A nanobody against a strand and helix of a bacterial acylphosphatase

A histidine, flanked in its β-strand by a leucine and a phenylalanine, marked the centre of the site studied on this bacterial acylphosphatase. The binder was a 125-residue nanobody. All structures and outcomes described here were computed, and none was measured.

Target sequence: MPTIATRRYLISGMVQGVGFRWFTQAEGNRLGVSGWVRNLPSGQVEAVARGTASQLDAFESMLRQGPDGAFVTDLHFSENSDDLTGLTSFEIRS

Starting nanobody: QVQLVESGGGLVQTGGSLRLSCAASGRTDSIYVMGWFRQAPGKEREFVSSITRSGIVTFYANSVKGRFTISRDNAKNTVYLQMNSLKAEDTAVYYCAATSAGEFSFRNVESYNYWGQGTQVTVSS

Here is the predicted structure of the unmutated complex.
Amino acid sequence: MPTIATRRYLISGMVQGVGFRWFTQAEGNRLGVSGWVRNLPSGQVEAVARGTASQLDAFESMLRQGPDGAFVTDLHFSENSDDLTGLTSFEIRS
Amino acid sequence: QVQLVESGGGLVQTGGSLRLSCAASGRTDSIYVMGWFRQAPGKEREFVSSITRSGIVTFYANSVKGRFTISRDNAKNTVYLQMNSLKAEDTAVYYCAATSAGEFSFRNVESYNYWGQGTQVTVSS
């Protein structure tokens, strides 16, 4: 059976004020990935996502692309940063 | 536990092309990202390009965008760097790099924990 993982992303670039969080929530839910996304004071977007490797690979592709108007210059990846037990959807946090 | 072997370097004239290969062996299923860095004499090692294990997410240094293309063949555990429209400033030792670390940035040299021996690329006019 597929292994479930949790990954944390910091998305850098022109990524705030361009609909990135809404885009990420919509795509996370479409892909069956649970987790959350928020803006950081640094200007980065932070996302934490839980799913199979295949689901997370697709999710990462969406983060790299971003919505129209975004320009992603780098991703910072880290494993298993938060407990997502109980989440069944992808949500926006403040 | 991962070995990286580069090939394909050499001497080429300005405007020419080269294709670098990097074959990975060992515990390659633990690798998250592979990429290329380069180091010219007297300079620090700098990011060139990287690609995820899936082959879907890529990043390029601004100085090489539109000229270099990274790709991978998962069946062979091999990453390629197609270098077109080569310039004198591209002269460097090119290193293949990989990370199995649970935390990394695609562009950060310190995120990569496996390195090849390097292959020399020299662009002459």

Residues were numbered sequentially along each chain, without an antibody numbering scheme. In the starting model, binder CDR3 residues 102 to 107 ran along the target strand from T73 to E79, pairing with it backbone to backbone. CDR2 covered the target helix bearing D57, E60, S61 and R64, and CDR1 contributed Y32. All substitutions were in the binder, and each variant was built on and compared with the best design so far, termed the reference.

Once F104Y and F106V were introduced, the predicted interaction weakened greatly. These CDR3 phenylalanines had rested against target F77 and L75 while their backbones paired with the strand. The variant could not be placed reliably, perhaps because valine covered too little of L75 or the added hydroxyl was unwelcome.

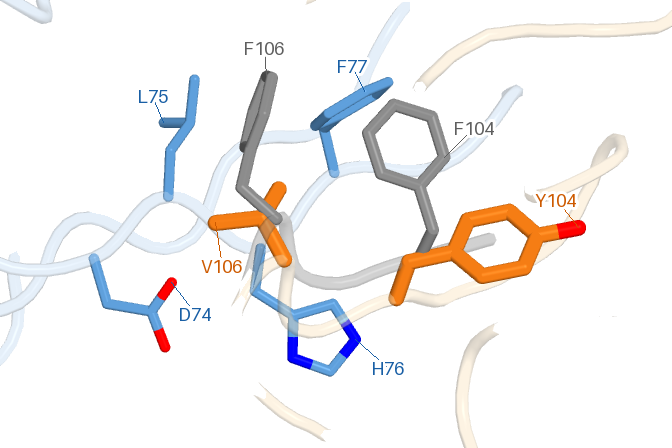
F104Y and F106V near target L75, H76 and F77, with old side chains gray, new ones orange and target residues blue. Dashes in these pictures mark polar contacts in a single prediction; some don't hold up in repeat predictions, and the text doesn't count them.

After I56W, V57W, G102L and E103M, the binder showed a large loss in predicted affinity, and its position became uncertain. Two tryptophans may have crowded the helix where smaller residues had met target E60, S61 and R64. Methionine also lacked the carboxylate with which E103 had hydrogen-bonded to target H76.

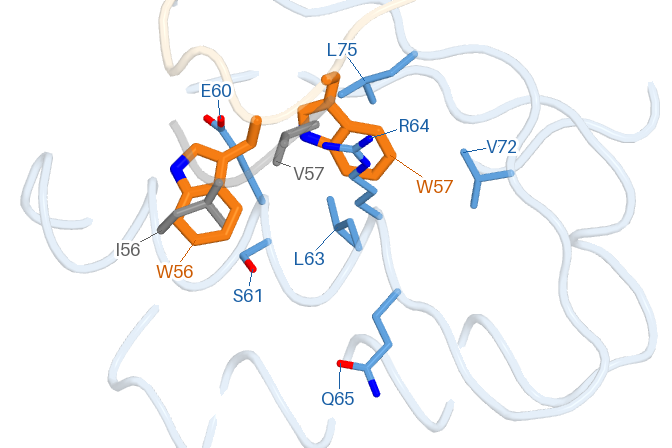
V57W and I56W beside target E60, S61 and R64.

The combination of S54H, V57D, F59D and F106T was a severe predicted setback, with no dependable model of the complex. Binder F59 had spanned target R64 and V72 to L75. Exchanging that ring and V57 for aspartates plausibly sacrificed nonpolar contact and brought negative charge near target E60 and D74.

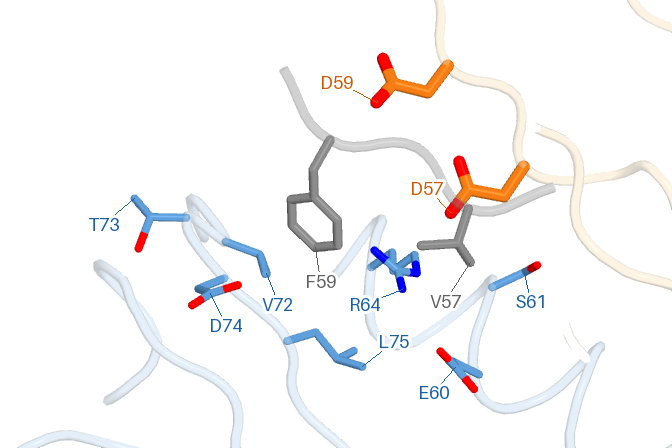
V57D and F59D near target E60, R64, D74 and L75.

With Y32T, I56Y, G102L and F104L, modelled binding weakened sharply and the pose was unresolved. Binder Y32 and F104 had both contacted target F77, and Y32 had hydrogen-bonded to target E79. Removing both rings may have left F77 poorly covered.

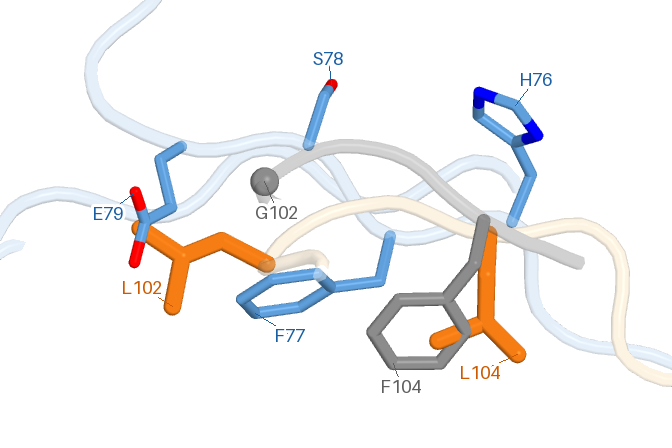
G102L and F104L, overlaid on the reference pose, near target F77 and E79.

Following T58R and G102D, predicted affinity fell far below the reference, and no reliable pose emerged. The original residues had bonded through their backbones to target R64 and E79, respectively. Each replacement put a like charge beside its partner, which suggested repulsion.

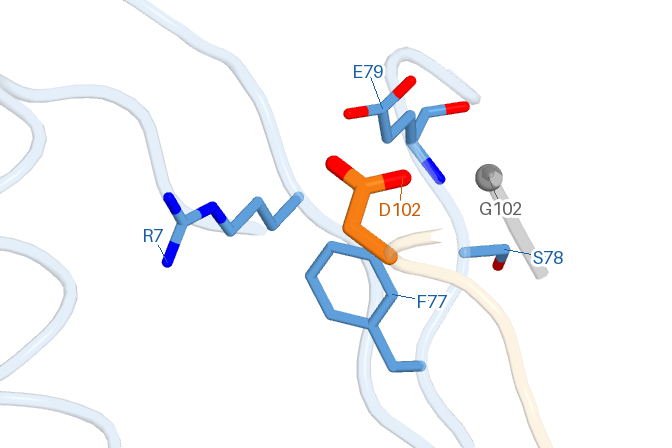
G102D, overlaid on the reference pose, near target R7 and E79.

For F106I with R107P, the prediction was a major setback. Binder F106 had lain against target L75, and R107 had contacted D74 and hydrogen-bonded to the T73 backbone. Proline offers neither a side-chain donor nor a backbone NH, which may explain the poorly defined complex.

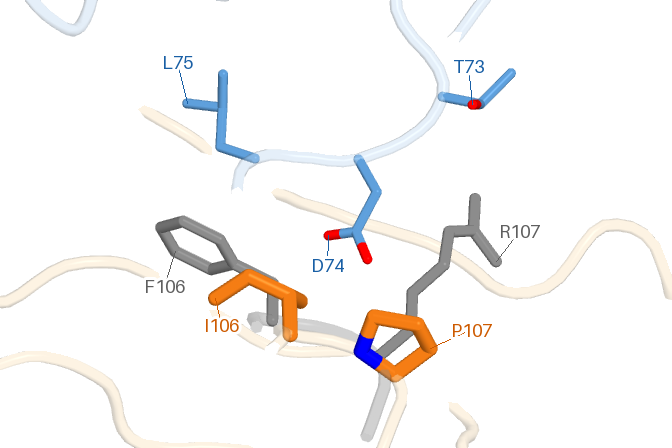
F106I and R107P, overlaid on the reference pose, beside target T73, D74 and L75.

When V57G, F104L and R107F were made, the computed interaction weakened, though less drastically, and the pose was again doubtful. Glycine had no side chain to set against target E60 and R64, leucine offered F77 no ring, and phenylalanine could not donate arginine's hydrogen bond to target T73.

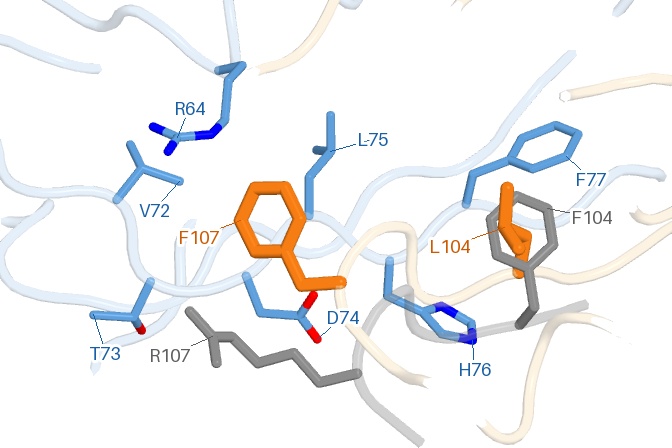
R107F and F104L along target T73 to F77.

After Y32W, F104Y, S105T and F106Y, the binder showed a steep predicted loss in affinity. The original residues had engaged target D74 to F77 and E79, with S105 hydrogen-bonding to H76. Although each change was conservative, no trustworthy pose remained, possibly because both rings around target F77 had been enlarged.

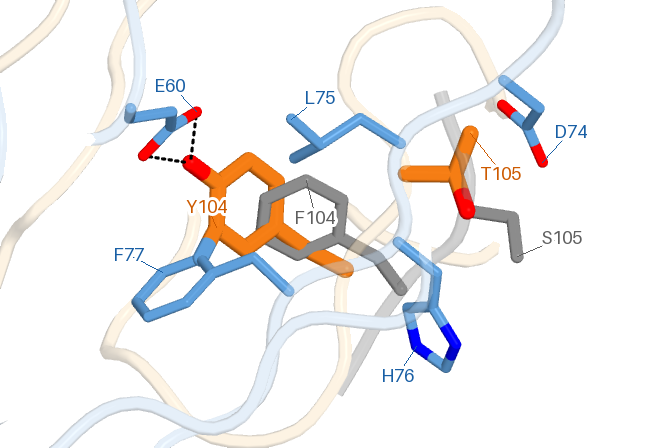
F104Y and S105T near target E60, H76 and F77.

I56V, T58D and F104L amounted to a large computed setback, leaving the binder's placement unclear. Valine shortened the side chain at target S61, and leucine removed a ring from target F77. Aspartate might have attracted target R64, but any such benefit was evidently insufficient.

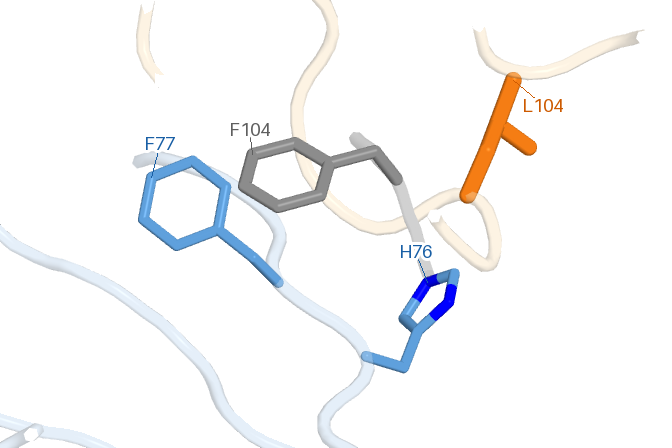
F104L, overlaid on the reference pose, beside target H76 and F77.

Once G102P and S105H were in place, predicted binding weakened markedly, without a settled pose. Binder G102 had paired with the backbone of target E79, an arrangement proline could disrupt. Histidine may also have been too bulky to reproduce serine's hydrogen bond to target H76.

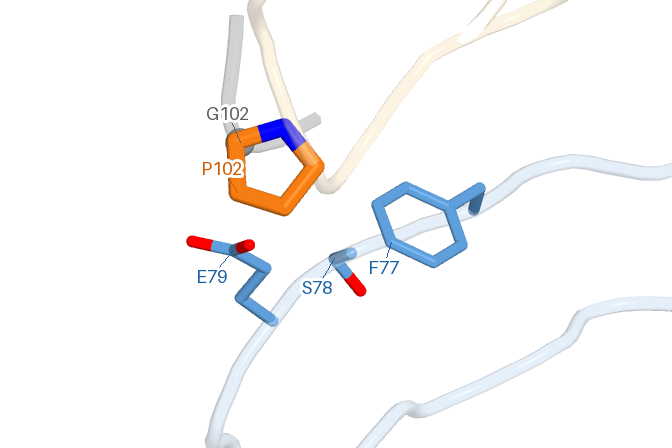
G102P, overlaid on the reference pose, near target F77, S78 and E79.

With E103L, S105V and F106E, the binder lost much of its predicted affinity and could not be positioned with confidence. Both side chains that had hydrogen-bonded to target H76 became nonpolar, while the ring against target L75 became charged. This probably reversed the pattern the strand required.

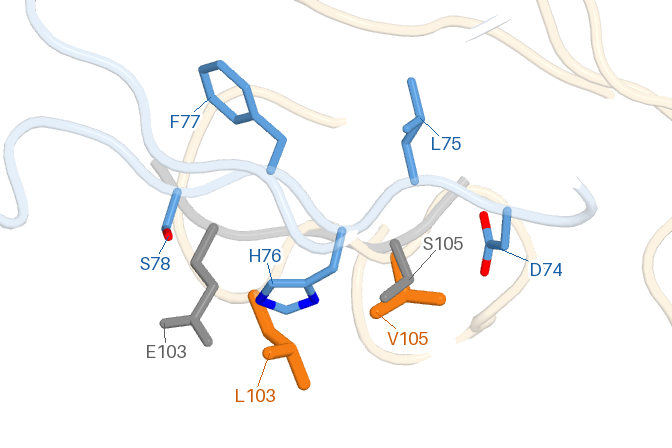
E103L and S105V, overlaid on the reference pose, near target H76 and S78.

The pair I56W and S105N was a substantial setback in the modelling, which left the pose ambiguous. Tryptophan again replaced the isoleucine at target S61 and may have been too large, although asparagine could equally have disturbed the hydrogen bond to target H76.

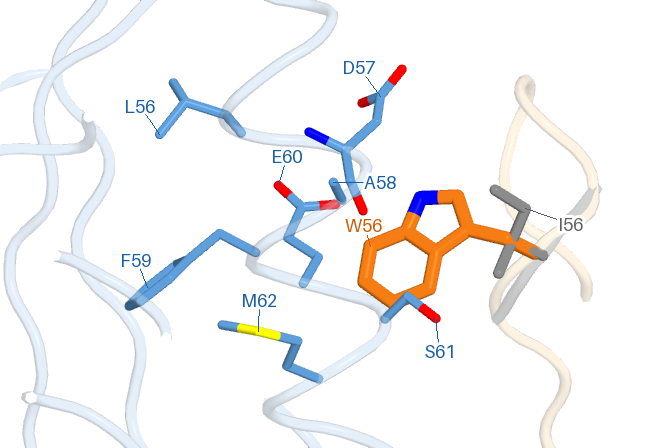
I56W, overlaid on the reference pose, near target D57, E60 and S61.

On introduction of I56L and F106Y, the predicted interaction strengthened greatly. Binder Y106 preserved the backbone bonds to target D74 and L75 and the contact with L75, and added a hydrogen bond to E60, so that one residue linked strand and helix. Leucine leaned on target D57, whereas isoleucine had touched S61. The new bond was an attractive explanation, but neither substitution was tested alone. Both were carried forward in the new reference.

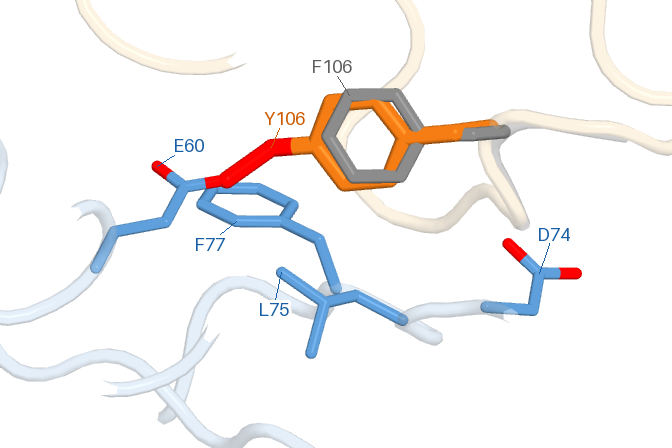
F106Y among target E60, D74, L75 and F77.

After S54P, L56W and E103M, predicted affinity dropped far below this reference, and the complex was ill defined. Binder S54 and L56 had both touched target D57, where a rigid proline and a bulky indole may have fitted badly. Methionine again removed a hydrogen-bonding partner of target H76.

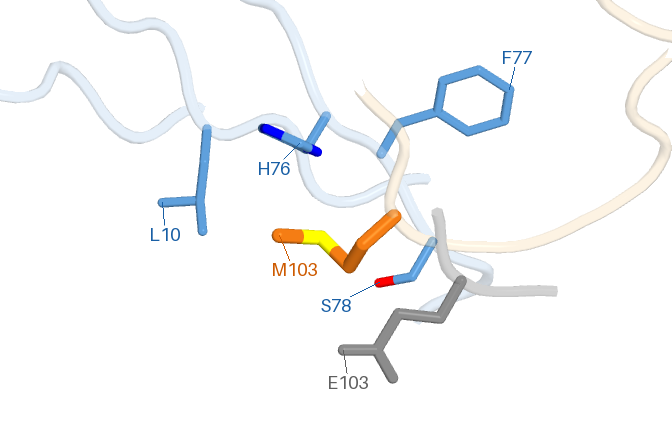
E103M near target H76, F77 and S78.

G102K, S105T, R107K and N108A together gave a predicted improvement. Binder K102 retained the backbone pairing with target E79 and added a salt bridge to it, while T105 preserved the hydroxyl bond to H76. R107 had by then only rested against target D74, whereas K107 also hydrogen-bonded to the T73 backbone and, through its own backbone, to D74. Position 108 made no lasting contact, and binder L56 gained a backbone bond to target S61.

Credit could not be divided among the four, and all entered the reference. With S105T and F106Y now both accommodated, Y32W and F104Y became the likelier causes of the earlier loss in their company.

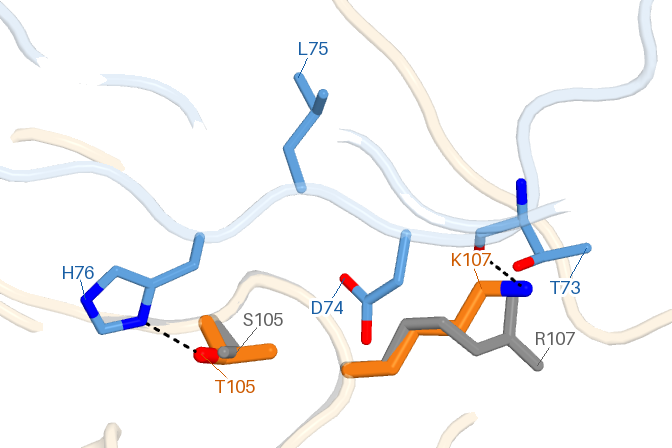
R107K and S105T along target T73 to H76.

Once V57R, F59D and K107N were introduced, modelled binding weakened severely and no credible pose was found. Arginine put positive charge where valine had touched target R64, aspartate again removed the ring spanning helix and strand, and asparagine withdrew a positive charge from beside target D74.

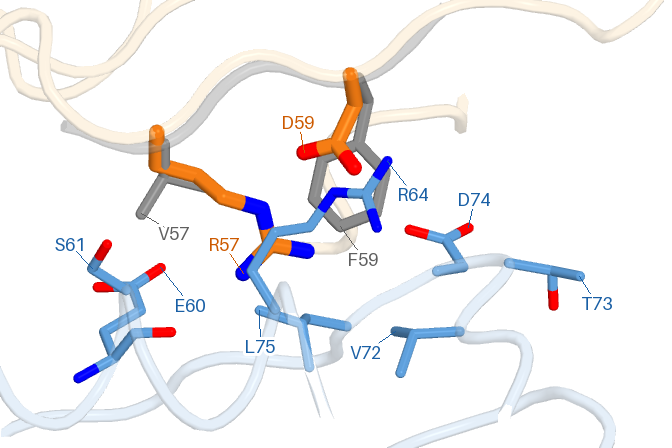
V57R and F59D, overlaid on the reference pose, near target E60, R64 and D74.

After E103G, F104L and Y106V, the binder showed a heavy loss in computed affinity. The replaced side chains had engaged target H76, S78, F77, L75 and E60. The uncertain pose suggested that backbone pairing was insufficient without them.

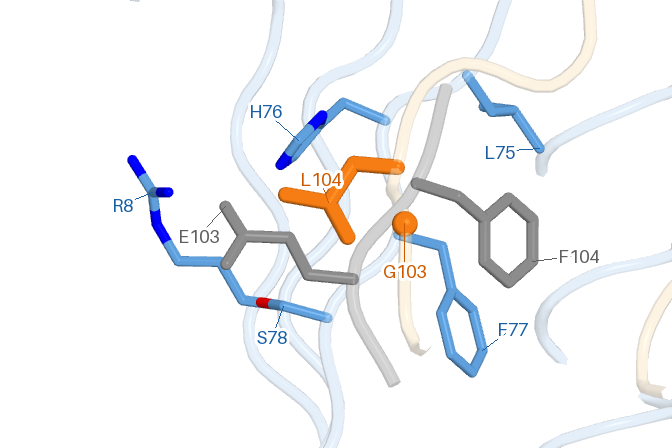
E103G and F104L, overlaid on the reference pose, near target H76, F77 and S78.

For T52S, S100T and K107R, the predicted result was an improvement. Binder positions 52 and 100 had no persistent target contact before or after. The restored arginine kept the contacts with target D74 but lacked lysine's bond to T73. Binder L56 exchanged its backbone bond to target S61 for packing against it, V57 lost touch with S61, and binder R53 approached the similarly charged target R7. These contacts did not explain the gain. All three substitutions were retained in the reference.

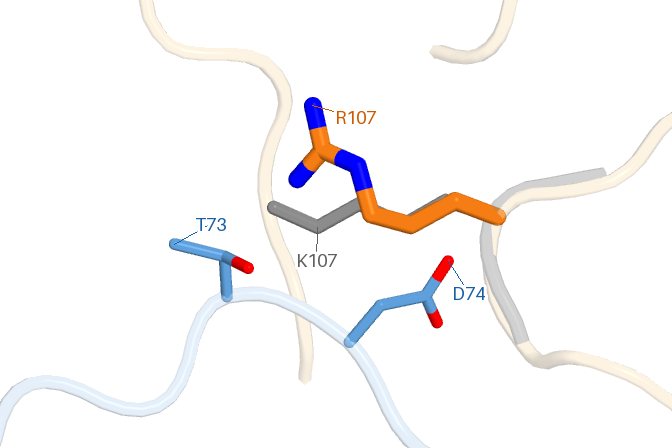
K107R beside target T73 and D74.

With F104M and Y106K, the predicted interaction weakened greatly, and the binder's position was indeterminate. Flexible chains replaced the rings against target F77 and L75. Lysine might have paired with target E60, but charge apparently could not compensate for the two lost aromatics.

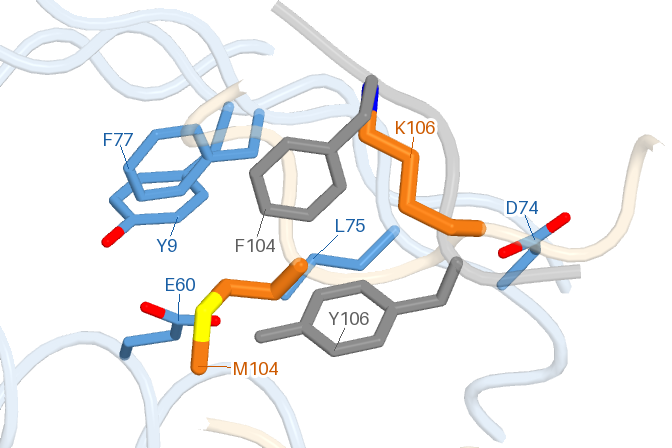
F104M and Y106K, overlaid on the reference pose, near target E60, L75 and F77.

The best design overall carried T52S, I56L, S100T, G102K, S105T, F106Y and N108A. Its interface was modelled with confidence, and it was predicted to bind far better than the starting nanobody.

Final nanobody: QVQLVESGGGLVQTGGSLRLSCAASGRTDSIYVMGWFRQAPGKEREFVSSISRSGLVTFYANSVKGRFTISRDNAKNTVYLQMNSLKAEDTAVYYCAATTAKEFTYRAVESYNYWGQGTQVTVSS

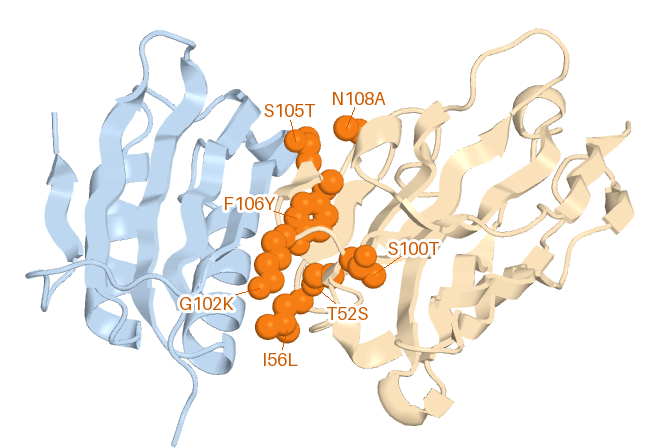
The final complex, with the target pale blue, the binder pale orange and side chains differing from the start as orange spheres.

For this target, the predictions favored a CDR3 paired backbone to backbone with the strand from L75 to E79, although no substitution was tested alone. They favored phenylalanine at binder position 104, which was never replaced without loss, joining Y32 against target F77. Tyrosine at 106 covered target L75 and reached E60, and glutamate at 103 with a small hydroxyl residue at 105 supplied hydrogen bonds to target H76. Arginine or lysine suited position 107 beside target D74. Lysine suited 102, although its salt bridge to target E79 did not persist in the final model.

Along the target helix, the predictions favored moderately sized aliphatic residues at binder positions 56 and 57, with F59 bridging to the strand. They argued against bulky aromatics at 56, charges at 57 to 59, proline at 102 or 107, and loss of the rings at 104 and 106.